Side chains for a nanobody against the DUF7832 domain-containing protein

How does a small binding surface satisfy acidic groups and greasy ones side by side? That is the problem posed by this site on the DUF7832 domain-containing protein, a bacterial protein. The target's D98, E102 and D106 carry negative charge, while its F97, Y100, L109 and I111 offer apolar and aromatic surface between them.

Target sequence: MKYDDIKWHLNDEFPQDLDSKRTLTHMGIFMGWVIDMKLEGEILKENFYKELQKFRERKITGADFLELCSDCKLVSEDLNTEANEFAKDYYDSGQYFDDYVEYSDDNFLTIFHEPNTWEKYESIKRVITERYEEWKNN

The binder is a nanobody, numbered sequentially along its chain. At the outset, its R26 and K31 (CDR1) face the acidic residues, N52, G53 and A54 (CDR2) follow the target loop around D106, and F101 (CDR3) sits among the aromatics.

Starting nanobody, the first parent sequence: EVQLQASGGGLVQAGGSLRLSCAASRSFSSKLPLGWYRQAPGKQRELVASINGAGNTNYPDSVKGRFAISRDNAENTVYLQMNSLKPEDTAVYYCNTVGSFRPPFWGQGTQVTVSS

A model of the two together, with the target as the first chain:
């Protein structure tokens, strides 16, 4: 299953003032949360151990990780079994989009203007973690 | 996901005015960037107005000064006021988010026809 893809965002409506890599910011933040929670899939553990470590050491962003390791996509093979069940209920349902918008800067023209920074990552990571804990306890 | 449906189109004489409104399938965040788009026959869909969560608006030169987007966050509604209409404004008009994580849903839109 494919949860997200850079190609879905690179259309005529994508902001022309932004680098195309900005499409990866929200995808990379979710993947970064997966990596920090140690919920990555076996393919990533076996084939991309060094890149997983670089992310955990904050040497690359989640967007960088997806570009290097997942062909600018977020797919079910990137996640373990539990994370896939959560992603179906949270990412694929549109709830992640709603949360991302809620914690976005009102002054940006689009959600793709949100910066790919560690400060933004930590902010959204807290939200994802809260949703994950609620989801687990139900 | 929020699905948005435009209404309020019709036939209007050149120089006239028309106000479009947008219905949402569910409530949505006041921070959600929203926009109006149009598509004339044989043309690509184009953004003609946008408004962000802070109320900042943006327009292409073709409609700047003639079109005004507004939002009513209490009613989860967005509007497009179109003034000084020209035959070139004839198109199907759509409302939608400006950006989404999934491919957008466009609905049927609303036809605006401007006669000379």
């Amino acid at each position: 299953m494919k949860y997200d893809d850079i190609k879905w965002h690179l259309n005529d409506e994508f902001p022309q003032d932004l680098d195309s890599k900005r499409t990866l910011t929200h995808m990379g933040i979710f993947m970064g949360w997966v990596i920090d929670m140690k919920l990555e899939g076996e393919i990533l553990k076996e084939n991309f151990y060094k890149e997983l470590q670089k992310f955990r050491e904050r040497k690359i962003t989640g967007a960088d990780f997806l570009e290097l390791c997942s062909d600018c996509k977020l797919v079910s093979e990137d996640l373990n079994t539990e994370a896939n069940e959560f992603a179906k209920d949270y990412y694929d349902s549109g709830q992640y989009f709603d949360d991302y918008v809620e914690y976005s800067d009102d002054n940006f023209l689009t959600i793709f203007h949100e910066p790919n920074t560690w400060e933004k990552y930590e902010s959204i990571k807290r939200v994802i973690t809260e949703r994950y804990e609620e989801w687990k306890n139900n | 996901e929020v699905q948005l449906q435009a209404s309020g189109g019709g036939l209007v004489q050149a120089g006239g005015s028309l106000r479009l409104s947008c219905a949402a399938s569910r409530s949505f965040s006041s921070k959600l960037p929203l926009g109006w788009y149009r598509q004339a026959p044989g043309k690509q869909r184009e953004l003609v107005a946008s408004i962000n969560g802070a109320g900042n608006t943006n327009y292409p030169d073709s409609v700047k000064g003639r079109f005004a987007i507004s939002r009513d966050n209490a009613e989860n509604t967005v509007y497009l006021q179109m003034n000084s209409l020209k035959p070139e404004d004839t198109a199907v008009y759509y409302c939608n988010t400006v950006g989404s994580f999934r491919p957008p849903f466009w609905g049927q839109g609303t036809q605006v026809t401007v006669s000379s």

No laboratory affinity measurement backs any verdict below; structures and outcomes alike are computed. Each step is compared with the parent sequence of that moment, and a variant replaces the parent only if it is predicted to bind better.

1. Q: Take N to S at position 52, in CDR2. The binder's N52 side chain hydrogen-bonds to the target backbone at D106, N107 and F108. Does the substitution gain or lose affinity for the target?
A: It is predicted to gain affinity, and S52 enters the parent sequence. The serine keeps a hydrogen bond to the backbone of D106 and rests against N107 and L109. Nearby, N56 now bonds to the backbone of N107, and N58 reaches L109. A smaller polar side chain probably lets the loops fit more closely.

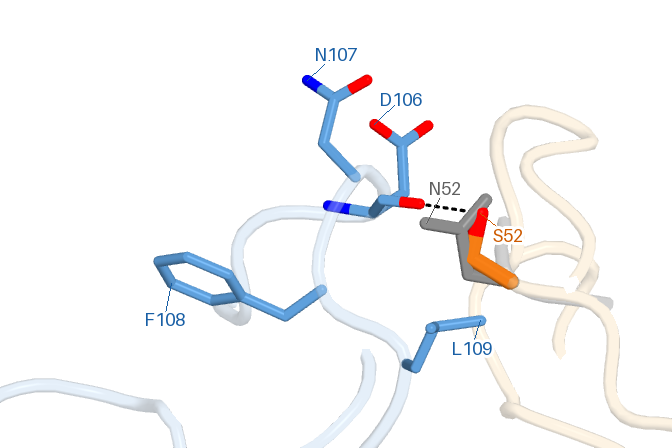
Close-up of N to S at position 52 near target residues D106, N107, F108 and L109, with the old side chain gray, the new one orange and the target blue. Here and below, any dashes link polar atoms that lie close in one sampled model; a bond that most other predictions lack is treated as absent in the text.

2. Q: Two substitutions come together: N to S at position 56 (CDR2) and F to Y at position 101 (CDR3). N56 hydrogen-bonds to the target's N107, while F101 nestles among H26, Y96, F97, Y100 and I111. A colleague thinks this variant binds more poorly than the parent sequence. Is that so?
A: Yes, your colleague is right as far as the prediction goes, and the gap is large. The parent sequence stays. Neither new residue can be placed reliably, so contacts don't explain the loss. Tyrosine's added hydroxyl may suit the greasy pocket badly, but the two changes can't be separated here.

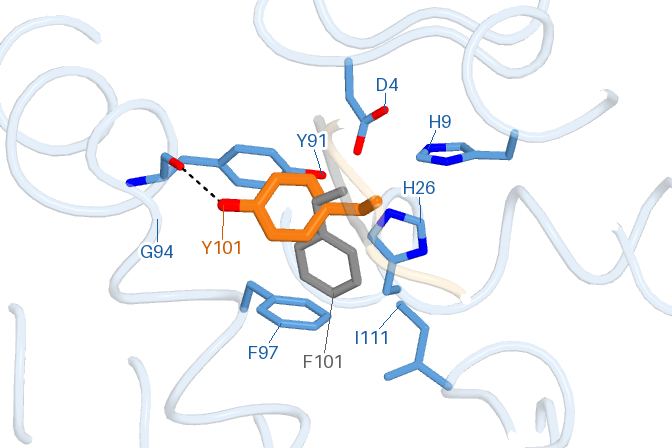
Close-up of F to Y at position 101 near target residues H26, Y91, F97 and I111.

3. Q: Now V to L at position 98 and R to G at position 102, both in CDR3. V98 only grazes L109, T110 and I111; R102 forms a salt bridge with the target's D92 and bonds to its backbone. Is this variant worse at binding than the parent sequence?
A: No, it is predicted to be better, and both substitutions are carried forward. L98 rests on T110 and pairs backbone to backbone with I111. G102 has only slight contact with W8 and H9, and S100 loses its packing on F97. Leucine's extra reach may outweigh the lost salt bridge, though the pair doesn't show which change helps.

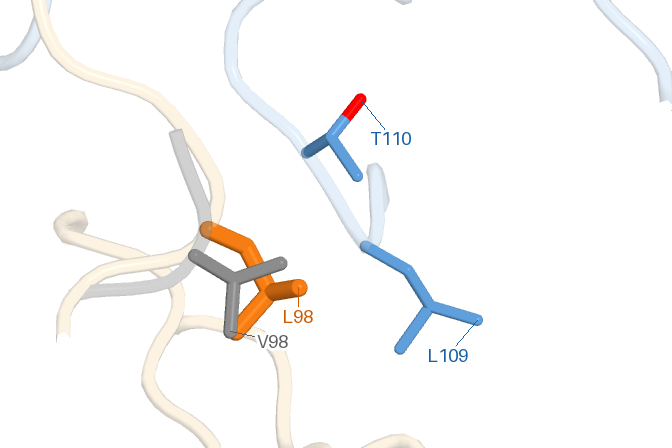
Close-up of V to L at position 98 near target residues L109 and T110.

4. Q: Consider R to S at position 26 (CDR1) with S to R at position 100 (CDR3). R26 forms a salt bridge with the target's D98, and S100 uses its backbone to hydrogen-bond to H9. Does affinity rise or fall?
A: It is predicted to fall, so the parent sequence is kept. S26 has no lasting contact with the target, R100 retains the backbone bond to H9, and the binder's Q44 loses its hydrogen bond to D12. Giving up a positive charge opposite D98 is a likely cost, but the share owed to R100 is unknown.

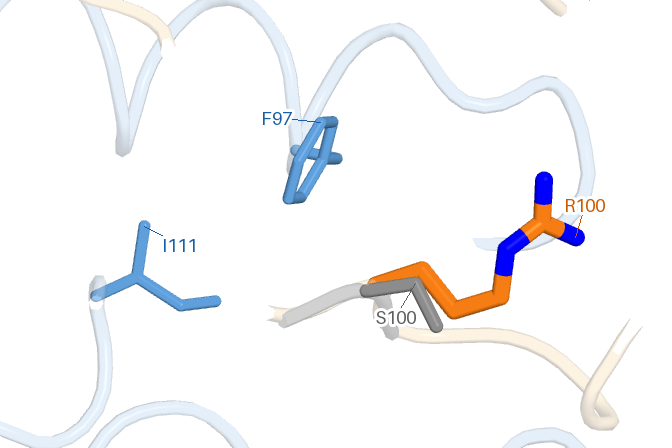
Close-up of S to R at position 100 near target residues F97 and I111.

5. Q: L to I at position 98 swaps one greasy side chain for another of equal size. L98 packs against T110 and pairs by backbone with I111. Is it true, as a colleague suspects, that the variant binds more weakly than the parent sequence?
A: Yes, the prediction agrees, and by a wide margin; L98 stays. I98 still touches T110 but loses the backbone pairing with I111. Hydrogen bonds from Q44 to D12 and from N56 to N107 vanish too. Isoleucine's branching close to the backbone may disturb that pairing.

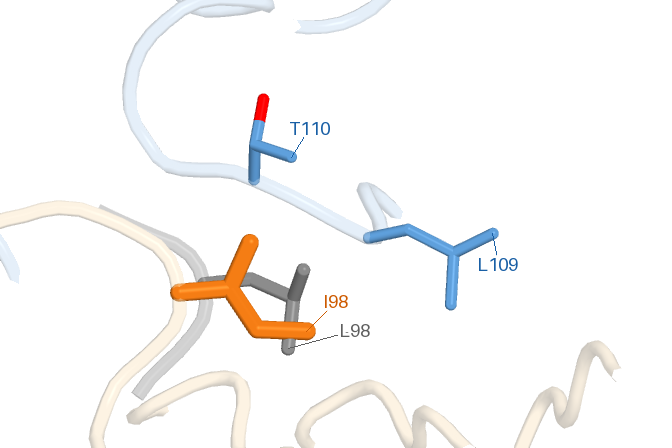
Close-up of L to I at position 98 near target residues L109 and T110.

6. Q: This step joins S to N at position 52 with A to R at position 54, both in CDR2. S52 bonds to the backbone of D106 and packs on N107 and L109; A54 pairs by backbone with D106 and lies against D106 and N107. Is the variant worse than the parent sequence?
A: Yes, it is predicted to be worse, and neither substitution is kept. R54 gains salt bridges with D105 and D106 while holding the backbone pairing. N52, however, shifts its bond to the backbone of N107 and leaves L109, and N56 loses its bond to that same backbone. The added charge pairing apparently doesn't repay the pair's other losses.

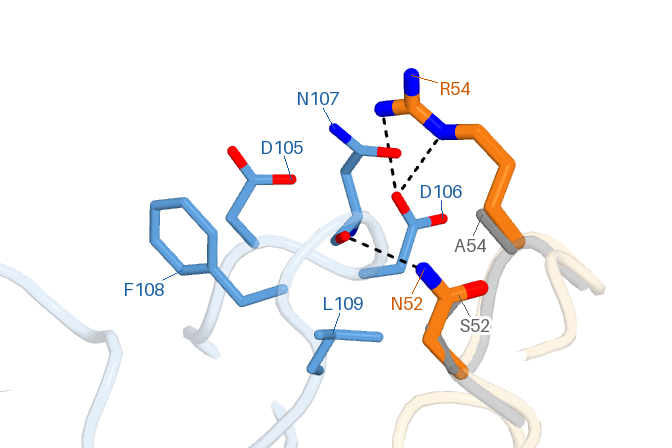
Close-up of S to N at position 52 and A to R at position 54 near target residues D105, D106, N107 and L109.

7. Q: Next, K to L at position 31 (CDR1) and F to V at position 101. K31 bonds to the backbone of E102 and lies along E102 and D106; F101 fills the space among H26, Y96, F97, Y100 and I111. Does the double variant gain or lose affinity?
A: It is predicted to lose a great deal, and the parent sequence stands. No dependable placement emerges for either residue. Leucine can't answer the acidic groups and valine is smaller than phenylalanine, so both changes could plausibly hurt; their shares remain unknown.

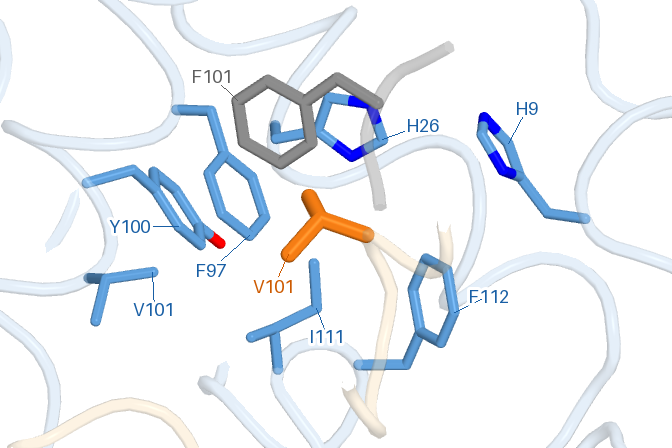
Close-up of F to V at position 101, the variant laid onto the earlier design's pose, near target residues H26, F97, Y100 and I111.

8. Q: F to R at position 101 stands alone, putting a charge where F101 meets H26, Y96, F97, Y100 and I111. A colleague expects poorer binding than the parent sequence. Do you agree?
A: Yes, the model sides with your colleague, and F101 remains. R101 finds a salt bridge with the target's D92, bonds to its backbone and keeps some contact with F97. The other aromatic contacts go, as does Q44's bond to D12. One charge pairing seems a poor trade for that apolar packing.

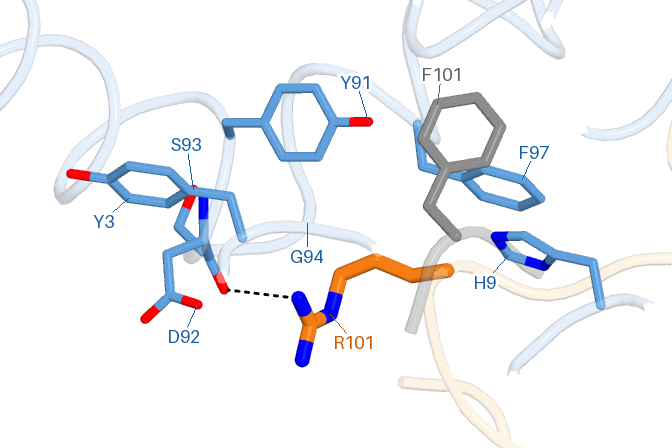
Close-up of F to R at position 101 near target residues Y91, D92 and F97.

9. Q: What of F to L at position 101, which keeps the site greasy but removes the ring that touches H26, Y96, F97, Y100 and I111? Is it worse than the parent sequence?
A: Yes, it is predicted to be far worse, and the phenylalanine is retained. The new side chain has no trustworthy modelled position, so its contacts can't be compared. The likely reading is that greasiness alone isn't enough and the flat aromatic ring matters.

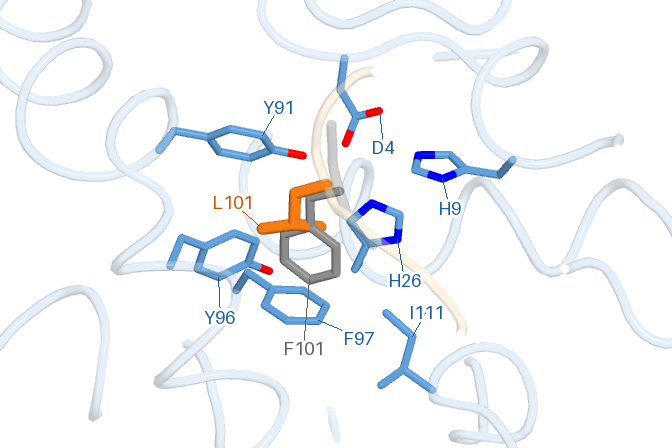
Close-up of F to L at position 101 near target residues H26, Y96, F97 and I111.

10. Q: With L to Y at position 98, a larger, aromatic side chain replaces the leucine that packs on T110 and pairs by backbone with I111. Does affinity go up or down?
A: Down, according to the prediction, so L98 stays. Y98 touches E13, L109 and T110 and bonds to the backbone of E13, while K31 adds a bond to the backbone of S104. But the pairing with I111 disappears, along with P33's contact with I111, S52's with N107 and Q44's bond to D12. Tyrosine's bulk probably displaces its neighbors.

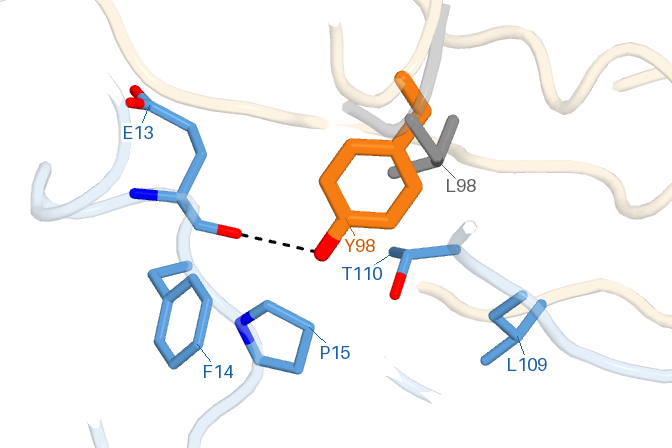
Close-up of L to Y at position 98 near target residues E13, L109 and T110.

11. Q: Here L to I at position 32 (CDR1) accompanies S to R at position 100. L32 packs on F97 and V101; S100 bonds through its backbone to H9. Is a colleague right to expect weaker binding than the parent sequence?
A: Yes, much weaker by prediction, and the parent sequence is unchanged. Neither residue is placed with confidence, so the contacts offer no explanation. Arginine's bulk and charge beside F97 may be unwelcome, but the isoleucine could be equally to blame.

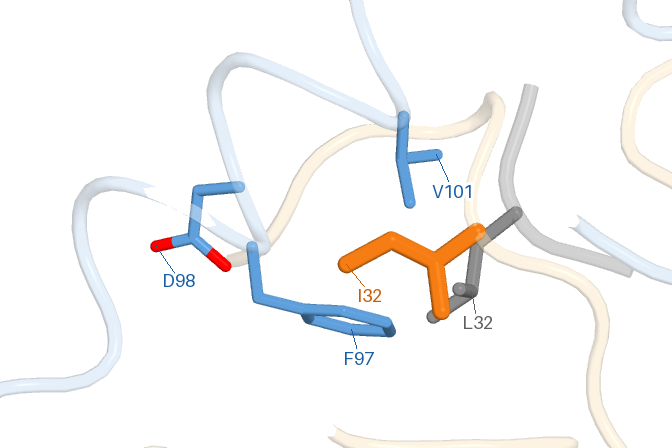
Close-up of L to I at position 32 near target residues F97, D98 and V101.

12. Q: A to R at position 54 returns, now with F to L at position 101. A54 pairs by backbone with D106 and packs on D106 and N107; F101 sits among the aromatics. Is this pair worse than the parent sequence?
A: Yes, far worse by prediction, and neither substitution is adopted. Both residues lack a reliable pose. Because F to L alone already brings a large predicted loss, it may account for much of this one; what R54 adds or costs can't be read here.

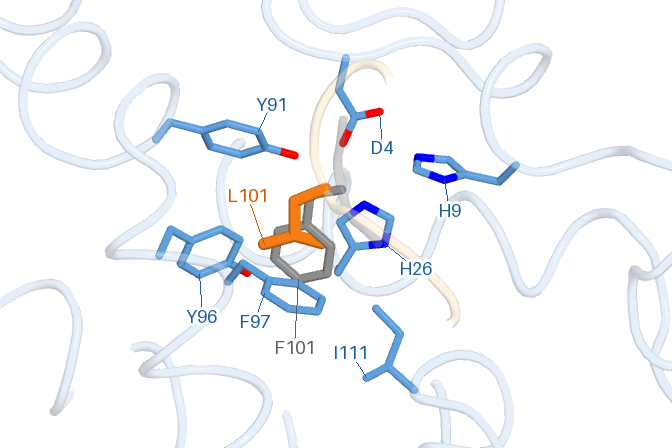
Close-up of F to L at position 101 near target residues H26, Y96, F97 and I111.

13. Q: G to D at position 99 (CDR3) gives a side chain to a glycine that only skims F97, I111 and F112. Does the variant gain or lose affinity?
A: It is predicted to lose heavily, so G99 stays. D99 actually makes more contacts, packing on F97, T110 and I111 and bonding to the backbone of I111. Yet L98 loses its own backbone pairing with I111, and P33 leaves that residue. A negative charge probably sits badly on this apolar patch.

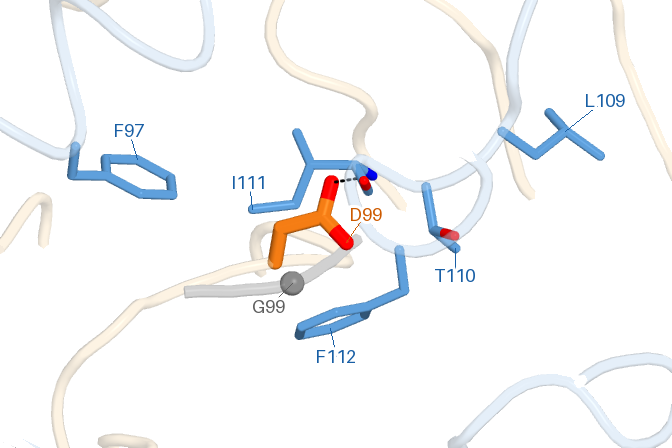
Close-up of G to D at position 99 near target residues F97, T110, I111 and F112.

14. Q: A to P at position 54 tests the stretch where A54 pairs by backbone with D106 and packs on D106 and N107. A colleague thinks the parent sequence binds better. True?
A: True, by a large predicted margin, and A54 is kept. The proline can't be placed confidently. Since proline lacks a backbone N–H and is rigid, it may well spoil the pairing with D106.

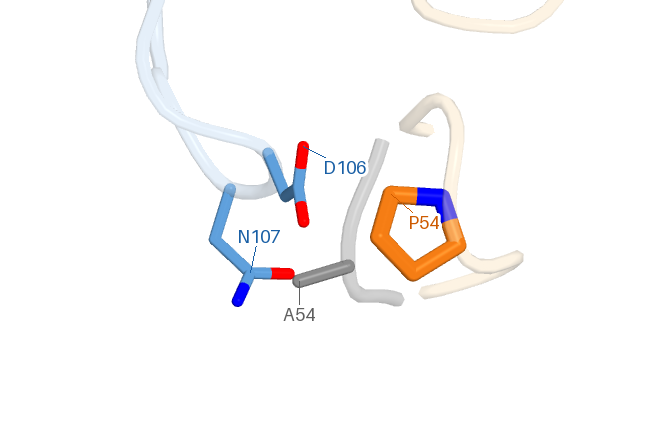
Close-up of A to P at position 54 near target residues D106 and N107.

15. Q: I to M at position 51 (CDR2) changes a residue that merely brushes L109. Is the variant worse than the parent sequence?
A: Yes, it is predicted to be far worse, and I51 remains. M51 makes no steady contact, P33 loses I111, S52 loses N107 and Q44 loses D12. These losses accompany the drop, but they don't reveal why one greasy side chain for another should cost so much.

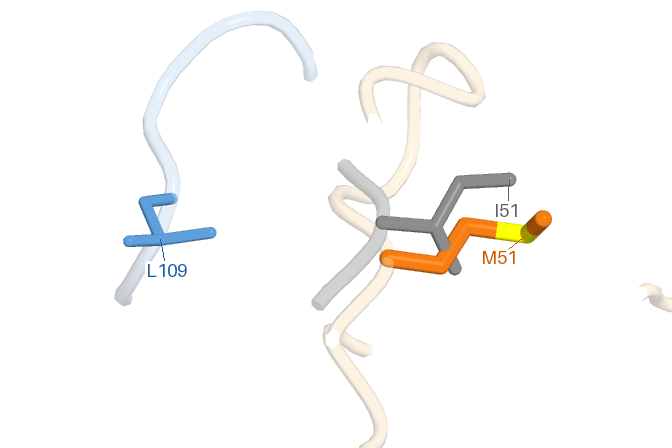
Close-up of I to M at position 51 near target residue L109.

16. Q: S to L at position 100 puts a greasy side chain beside F97, at a residue whose backbone bonds to H9. Does this raise or lower affinity?
A: It lowers it greatly, by prediction, and S100 is retained. L100 keeps the backbone bond and does pack on F97, but L98's pairing with I111 and Q44's bond to D12 are lost. The larger side chain probably crowds the loop.

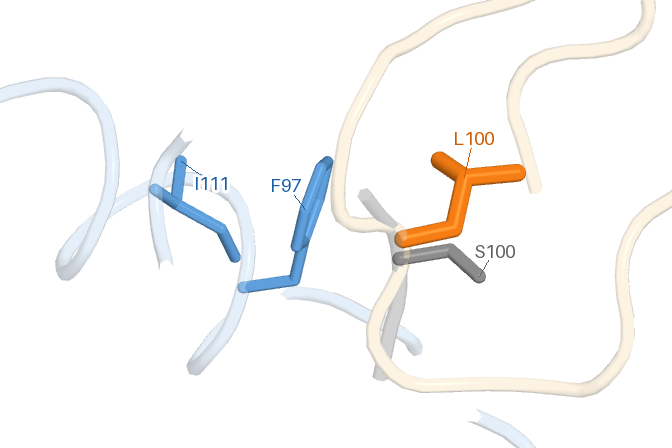
Close-up of S to L at position 100 near target residues F97 and I111.

17. Q: Last, F to T at position 101 places a small, polar side chain where F101 contacts H26, Y96, F97, Y100 and I111. Would a colleague be right to call it a poorer binder than the parent sequence?
A: Yes, a much poorer one by prediction, so F101 stays. T101 touches only Y91 and F97. It is likely too small and too polar to replace the ring.

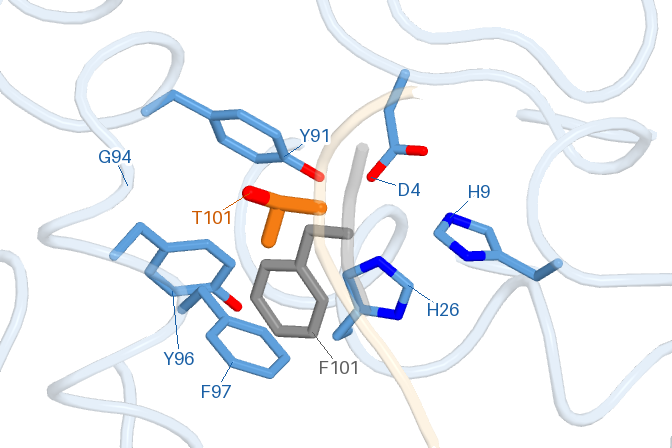
Close-up of F to T at position 101 near target residues H26, Y91, Y96 and F97.

The best design overall is therefore the parent sequence reached at step 3, carrying S52, L98 and G102. It is predicted to bind far better than the starting nanobody, though its modelled interface earns only moderate confidence.

Final design: EVQLQASGGGLVQAGGSLRLSCAASRSFSSKLPLGWYRQAPGKQRELVASISGAGNTNYPDSVKGRFAISRDNAENTVYLQMNSLKPEDTAVYYCNTLGSFGPPFWGQGTQVTVSS

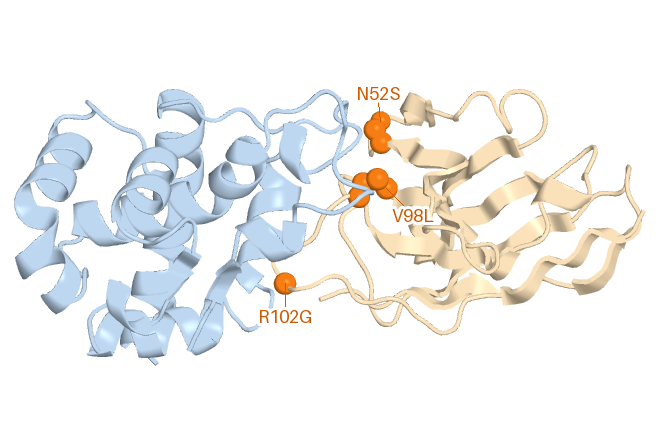
The whole final complex, with the target pale blue, the binder pale orange and the side chains that differ from the start shown as orange spheres.

Q: What, then, does this target want from a binder?
A: The predictions favor phenylalanine at position 101, set among H26, Y96, F97, Y100 and I111. Leucine, threonine and arginine each fail there alone, and tyrosine and valine fail in company, so a large, apolar aromatic looks best. At position 98 they favor leucine over isoleucine or tyrosine, with its backbone pairing to I111 intact; its advantage over valine is less certain, because R102 changed in the same step. Position 52 suits a small polar serine, and position 54 a small residue that is not proline; arginine there was tried only alongside other changes. Glycine at 99 and serine at 100 appear to leave needed room, so an acid at 99 or a bulky leucine at 100 is best avoided. Isoleucine at 51 is worth keeping, even without a clear reason. Positive charge at 26 and 31 fits the acidic D98, E102 and D106, but those positions changed only in pairs, so that advice is more tentative. Above all, new contacts don't guarantee a gain: several variants add them and are still predicted to bind worse.